# A nanobody against a bacterial nuclear transport factor 2 family protein

The target, a bacterial nuclear transport factor 2 family protein: MMQSNKEIAVSFLKDVSSGNVFEAYEKYASIEFKHHNLYYKGDLISLRNGMYESQQNFPHKILEVKQIIAEGDTVMTHSHVKLKQDDLGFILAHIFKIKDGKIIELWDFGQVIIENSPNENGPF

The starting nanobody: QVQLQESGGGLVQAGGSLRLSCAASERSSIRNFMGWFRQAPGREREFLAQIDRDGTRIYYAESVKDRTTISRDNAKNTVYLEMNNLNADDTGIYFCAAAENPFALGRAEFKYWGQGTQVTVSS

Co-folded model of the target and the binder:
């Protein structure tokens, strides 16, 4: 059964944030995978290992996708990430390029949620 | 340029406590996240704790959270690590680190590192 591009993006994010990092990359990442996280080399293994480290540091991480938009081969997700249950957390966005059911390219960026923000609308 | 210098290491008896300091070289060198890592012989650097700019967001590694405290004094450009109830597994080199990125989730996000200070726990 074929998953939609939205389903692939969400499933990938759930797997990497719930301790199934290696499985997520094996299942959903293309051999041609590249990414744009500026703290790592741009290859699959480097980012996969970074995400694995994050899961070891913060084993109770919660990721909740708040919005998802897809057009063509592009999916964008807008998520709330908490490193522990009572965390304010941070805002994390991902952009995926997906071809033939596999992620071929990934961008991420975000914003830390601050206390006492002057913005009455909040982060979400 | 951020330069970090740890102090307070040395020999400690099992069951004892350590208090480490990390001084930054510049007044404006306080960063969004400051953290402590350690490295036991033959192992990779291990995350211990991190603290944000104003001290309101503090995270600890699960293995040490019950006996570890990170704090900072921005007037002195200094970050502290206290750890109680030490055992032989706490022996290693302790590193202070700094990140500009608010998403400091692992070693790669910490750009600036101190030289480290040795802590040895006698058993």
């Amino acid at each position: 059964m074929m998953q939609s591009n939205k389903e692939i993006a969400v499933s990938f994010l759930k797997d990497v944030s719930s301790g199934n990092v290696f499985e997520a990359y094996e299942k959903y990442a293309s051999i041609e995978f590249k990414h744009h996280n500026l703290y790592y080399k741009g290859d699959l293994i480097s980012l996969r290992n970074g995400m694995y480290e994050s899961q070891q540091n913060f084993p109770h991480k919660i990721l909740e996708v708040k919005q998802i938009i897809a057009e063509g081969d592009t999916v964008m997700t807008h998520s709330h990430v908490k490193l522990k249950q009572d965390d304010l957390g941070f805002i994390l966005a991902h952009i995926f390029k997906i071809k033939d059911g596999k992620i071929i390219e990934l961008w991420d960026f975000g914003q830390v949620i601050i206390e006492n923000s002057p913005n009455e609308n909040g982060p979400f | 340029q951020v330069q970090l210098q740890e102090s307070g290491g040395g020999l400690v008896q099992a069951g004892g406590s350590l208090r480490l300091s990390c001084a930054a070289s510049e007044r404006s060198s306080i960063r969004n996240f400051m953290g402590w890592f350690r490295q036991a012989p033959g192992r990779e650097r291990e995350f211990l704790a991190q603290i944000d700019r104003d001290g309101t967001r503090i995270y600890y590694a699960e293995s040490v959270k019950d006996r570890t405290t990170i704090s900072r004094d921005n007037a002195k450009n200094t970050v502290y690590l206290e750890m109680n109830n030490l055992n032989a597994d706490d022996t290693g080199i302790y590193f202070c680190a700094a990140a500009e990125n608010p998403f400091a989730l692992g070693r790669a996000e910490f750009k600036y590192w101190g030289q480290g200070t040795q802590v040895t726990v006698s058993s």

The site centres on a hydrophobic patch formed by target F58, L83, F90 and V112. The nanobody's CDR3 covers this patch and reaches target Y39, Y40 and the helix carrying E53 and N57. CDR2 lies along the target's K84–G89 loop.

Numbering is sequential along each chain, with no antibody scheme. All complexes here are models, so structures and binding outcomes alike are predicted rather than measured. Each trial makes swaps in the parent, the best design so far, and is compared with it.

## CDR3 beside the tyrosine loop and helix

Trial 1 makes E109Q, at a glutamate resting against target Y39. The predicted effect is positive, and this design becomes the parent. Glutamine keeps that contact and adds a hydrogen bond to target Y40. A neutral amide probably suits this aromatic edge better than a charge does.

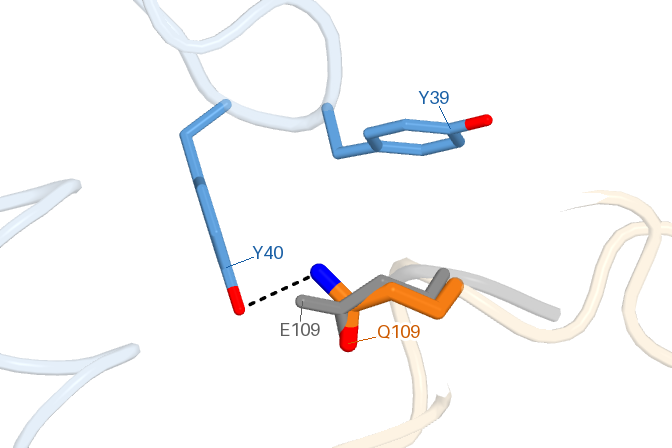
E109Q beside target Y39 and Y40, with the old side chain gray, the new one orange and target residues blue. Throughout, dashed lines are the polar contacts of just the one model drawn; the text follows the consensus of the predictions, so the two can differ.

Trial 2 tries R107N. The arginine lies against target E53, making a salt bridge and a backbone hydrogen bond. The predicted effect is strongly negative. Asparagine hydrogen-bonds to target E53 and N57, but binder L105 shifts from target N57 and F58 toward S54, F90 and L92, and binder Q109 loses its new bond. This wider rearrangement may be the cost.

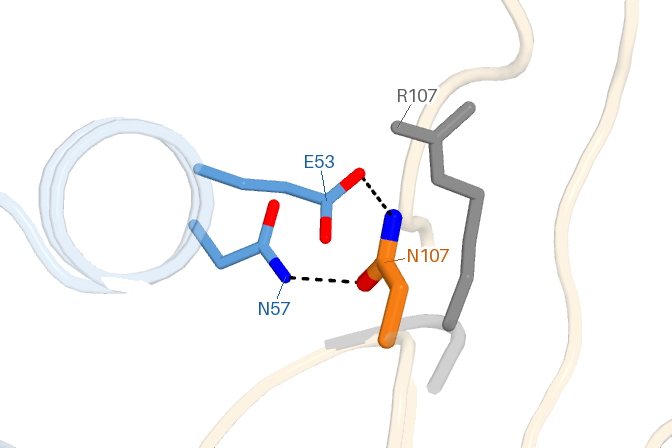
R107N with target E53 and N57.

## The hydrophobic patch and its borders

Trial 3 combines Y59I, F103I and G106S. Binder Y59 contacts target F58, L83, K84 and D87, hydrogen-bonding to the last. Binder F103 covers target F90, G110, Q111 and V112, while G106 grazes target E53 and N57. The predicted effect is sharply negative. No reliable binding pose emerges; removing two aromatic rings may contribute, but no swap can be singled out.

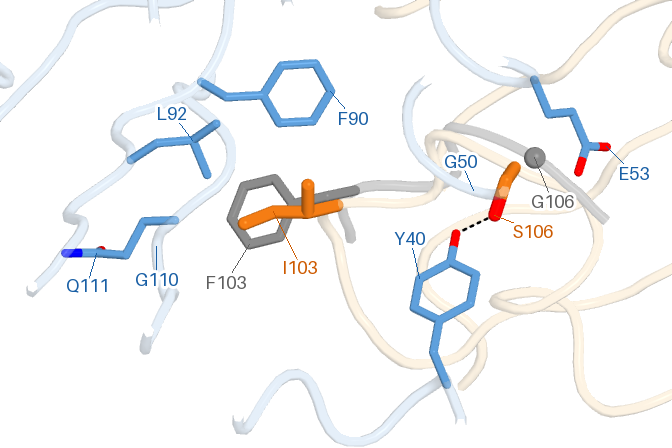
F103I and G106S with target Y40, E53, F90 and G110.

Trial 4 makes F33G, L105K and R107I. Binder F33 brushes target F90, L105 sits against target F58 and L83 with a backbone bond to N57, and R107 pairs with target E53. Again the predicted effect is strongly negative, and the pose is uncertain. Placing lysine among hydrophobic residues is one plausible cause.

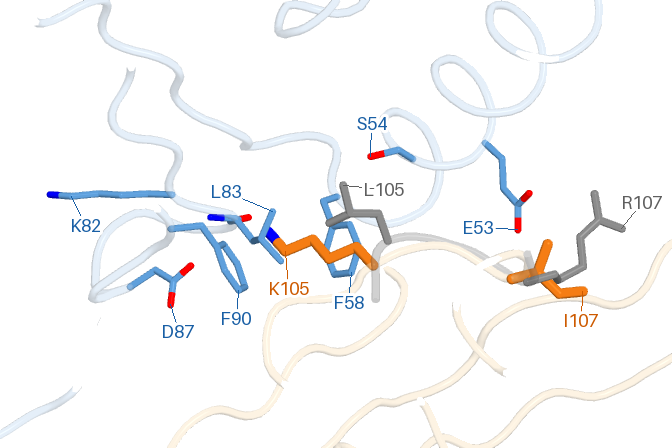
L105K and R107I, overlaid on the parent's pose, near target E53, F58 and L83.

Trial 5 brings together R57H, Y59R and R107F. Binder R57 leans on target L88 and hydrogen-bonds to the backbone of G89 and I113; the other two hold target D87 and E53. A large negative effect is predicted. The model cannot place the nanobody reliably, perhaps because several polar attachments change at once.

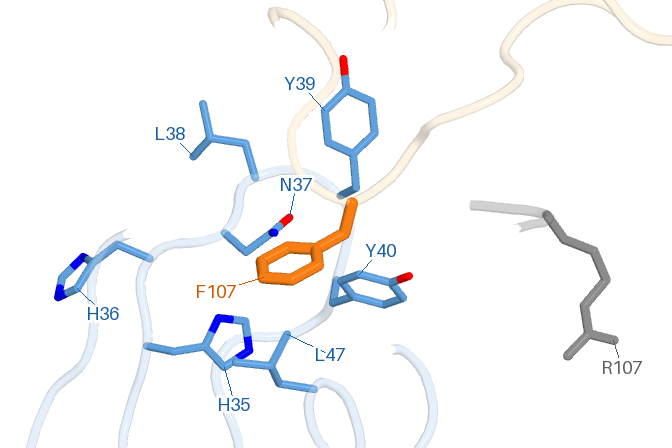
R107F, overlaid on the parent's pose, near target L38, Y39 and Y40.

Trial 6 introduces P102H, F103Y and A108F, where proline touches target V112, phenylalanine covers the patch and alanine meets target Y40. The predicted effect is negative. Histidine only skims target Y39 and V112, tyrosine keeps target F90 but trades G110–V112 for L92, and the new phenylalanine still meets target Y40. Looser packing around target V112 may be responsible.

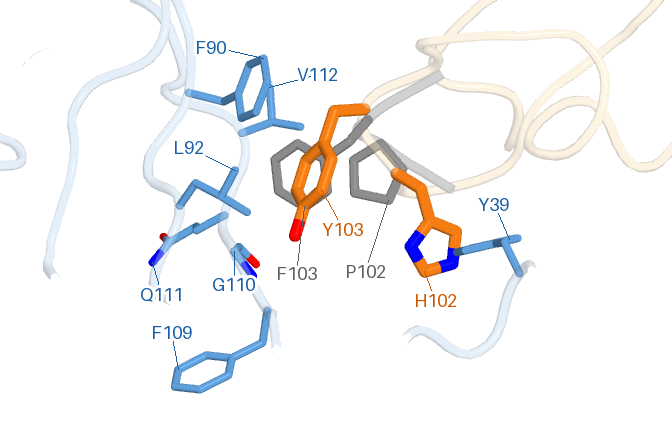
F103Y and P102H with target Y39, F90, L92 and V112.

Trial 7 makes G106N, at the glycine grazing target E53 and N57. Its predicted effect is strongly negative. Asparagine contacts target E53 and hydrogen-bonds to Y40 and the G50 backbone, while binder Q109 loses its bond to target Y40. The contacts do not explain so large a penalty, though asparagine's shape may fit poorly here.

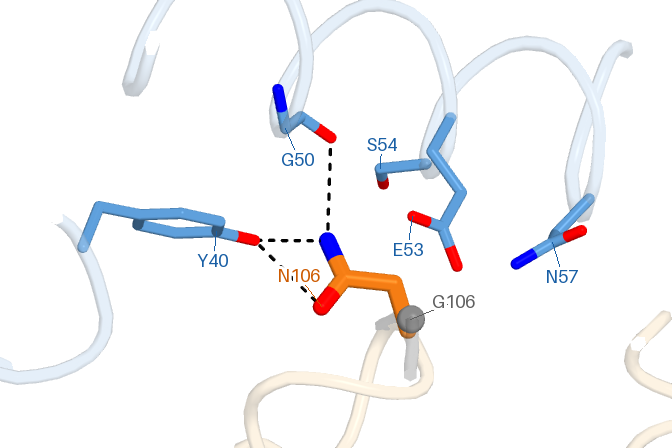
G106N with target Y40, G50 and E53.

## CDR2 and CDR3 across the site

Trial 8 tests R57Q, at the arginine that touches target L88 and bonds to the G89 and I113 backbone. The predicted effect is large and negative. Yet glutamine keeps all these contacts, and binder F103 gains one with target L92. The contacts leave this unexplained; arginine's charge or reach may matter.

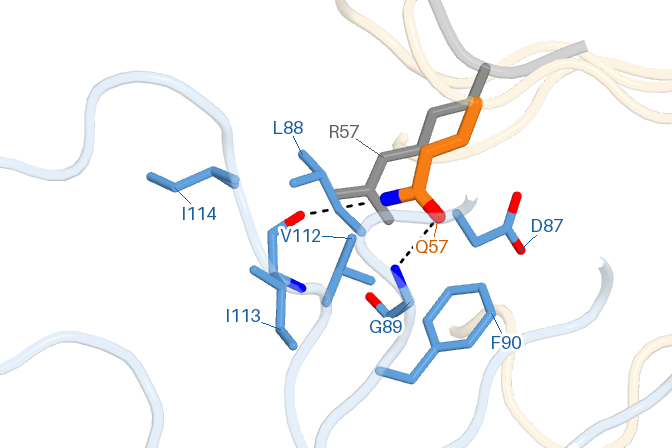
R57Q with target L88, G89 and I113.

Trial 9 swaps the ring lying over target F90 and G110–V112, with F103L. The predicted effect is neutral, and the parent stays. Leucine retains only target F90 and G110, which suggests that hydrophobic cover there is enough.

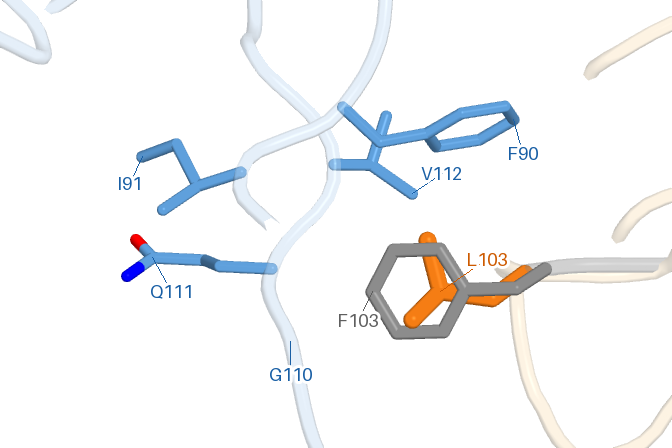
F103L with target F90, G110, Q111 and V112.

Trial 10 makes R107S, at the salt bridge to target E53. Essentially no change is predicted, and the swap is not kept. Serine preserves the backbone bond and adds a side-chain hydrogen bond to target E53, although binder L105 loses touch with target F58. The salt bridge thus seems dispensable, and its loss alone cannot explain R107N.

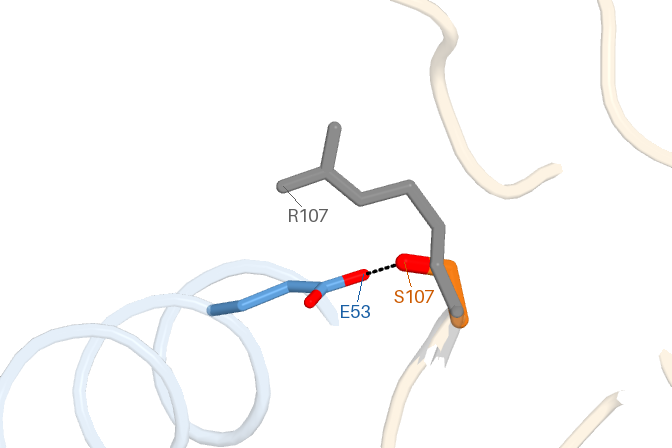
R107S with target E53.

Trial 11 tries I58V, where the binder's backbone bonds to target K84. The predicted effect is negligible, so isoleucine stays. Valine makes the same bond, as expected of a main-chain contact.

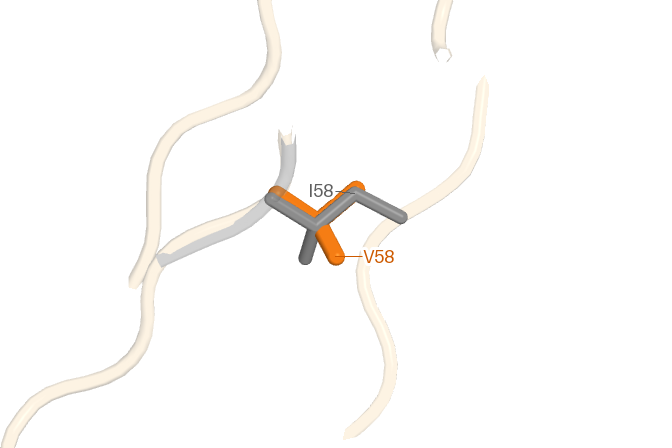
I58V, with no target residue near enough to draw.

Trial 12 combines F33Y, Y59F and R107Y, at residues that respectively brush target F90, bond to D87 and pair with E53. The predicted effect is strongly negative. With no dependable pose, contacts cannot tell us why.

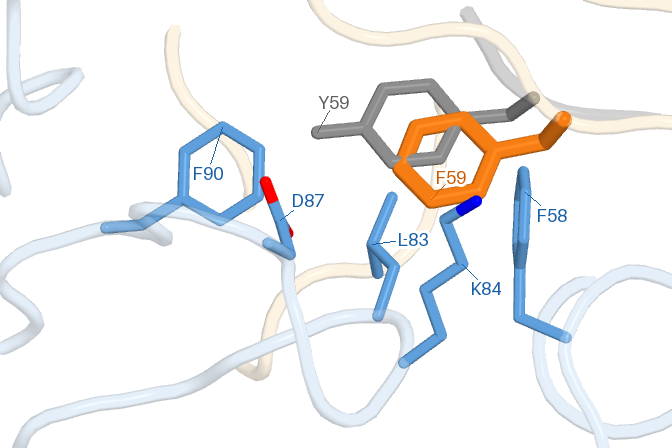
Y59F with target F58, L83, K84 and D87.

Trial 13 makes R57T, at the arginine bridging target G89 and I113. Here the predicted effect is heavily negative. Threonine makes no lasting target contact, probably because it is too short.

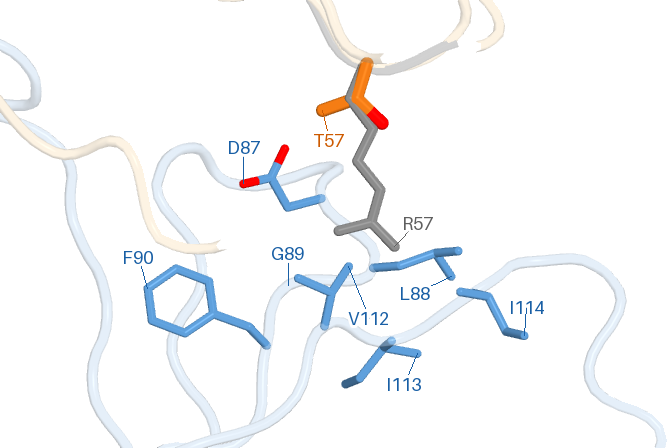
R57T with target L88, G89 and I113.

Trial 14 joins I58R, Y59F and R107K, at residues bonded to target K84, D87 and E53 respectively. The predicted effect is neutral, and none is carried forward. Binder R58 keeps the backbone bond, F59 keeps the packing without the hydrogen bond, and K107 reproduces arginine's contacts. The tyrosine hydroxyl appears optional, which points to F33Y or R107Y as the likelier trouble in trial 12.

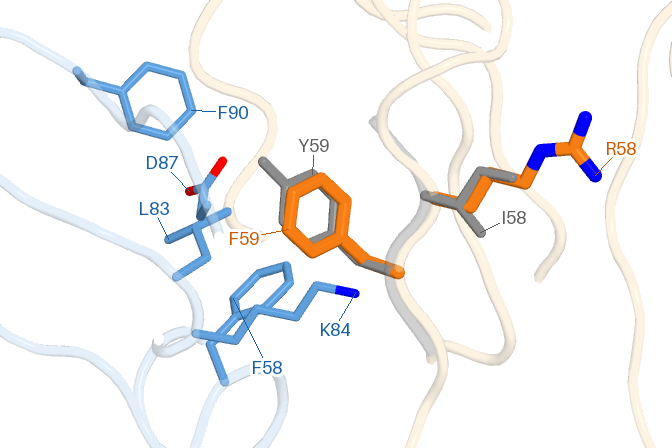
Y59F and I58R with target F58, L83, K84 and D87.

Trial 15 makes R57D, F103E and G106P, at residues that meet the target's G89 and I113 backbone, hydrophobic patch and helix respectively. A strongly negative effect is predicted, with no trustworthy pose. Each swap could hurt: aspartate reverses a charge, glutamate puts one on a greasy surface, and proline restricts the loop.

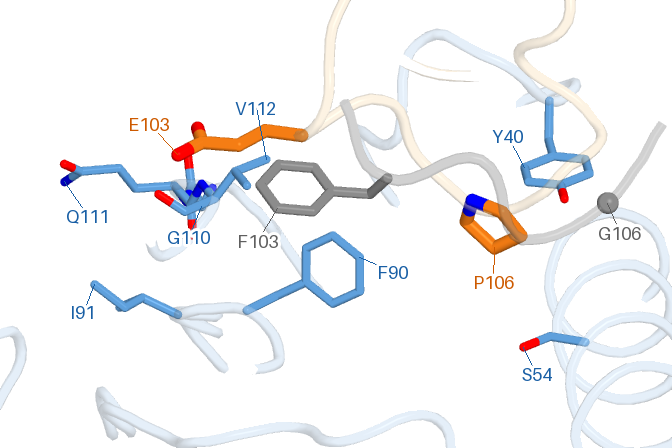
F103E and G106P, overlaid on the parent's pose, near target Y40, S54, F90 and V112.

Trial 16 combines T56R, G106T and R107K. Binder T56 has no stable target contact, G106 grazes target E53 and N57, and R107 pairs with target E53. The predicted effect is positive, and all three swaps are kept. Binder R56 forms a salt bridge with target E115. Binder T106 nestles against target E53 and S54 and hydrogen-bonds to Y40, which loses its bond to binder Q109. Binder K107 retains the salt bridge and backbone bond. The new charge pair and closer helix packing are both plausible contributors, but neither is tested alone.

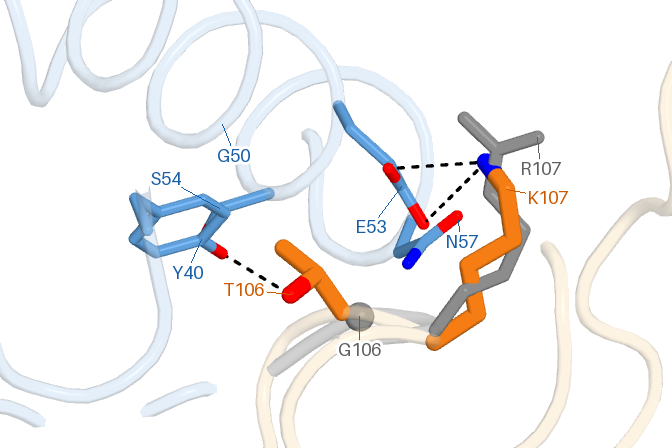
G106T and R107K with target Y40, E53 and S54.

## The whole interface

The best design overall carries T56R, G106T, R107K and E109Q. Its interface is confidently modelled, and it is predicted to bind better than the start.

Its sequence: QVQLQESGGGLVQAGGSLRLSCAASERSSIRNFMGWFRQAPGREREFLAQIDRDGRRIYYAESVKDRTTISRDNAKNTVYLEMNNLNADDTGIYFCAAAENPFALTKAQFKYWGQGTQVTVSS

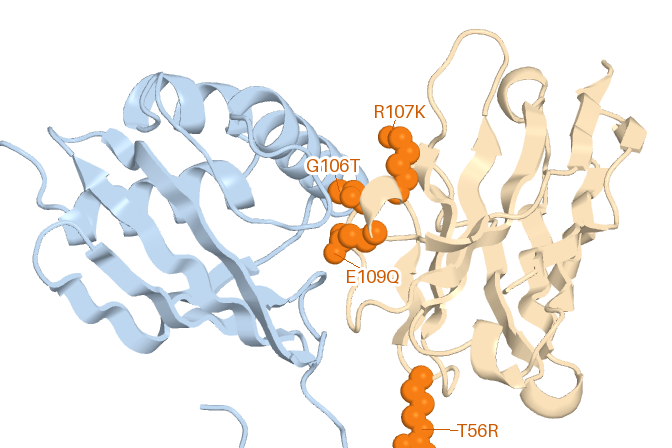
The final complex, with the target pale blue, the binder pale orange and side chains that differ from the start as orange spheres.

The predictions favor a hydrophobic centre held by polar contacts at its edges. On the binder, that means a ring at 59, phenylalanine or leucine at 103, and the original leucine at 105, although 59 and 105 change only in combinations. Position 57 wants arginine reaching the backbone of target G89 and I113, while 58 binds through its own backbone and tolerates different side chains.

Beside the target helix, binder 107 accepts arginine, lysine or serine, all of which keep the backbone bond to target E53. Glutamine is favored over glutamate at 109, next to target Y39. Arginine at 56, facing target E115, and threonine at 106 are favored as a set with lysine at 107.

The predictions argue against glutamine or threonine at 57 and asparagine at 106 or 107. Charges in the hydrophobic centre and bulky hydrophobic or aromatic residues at 107 also look risky, though that evidence comes only from combined swaps.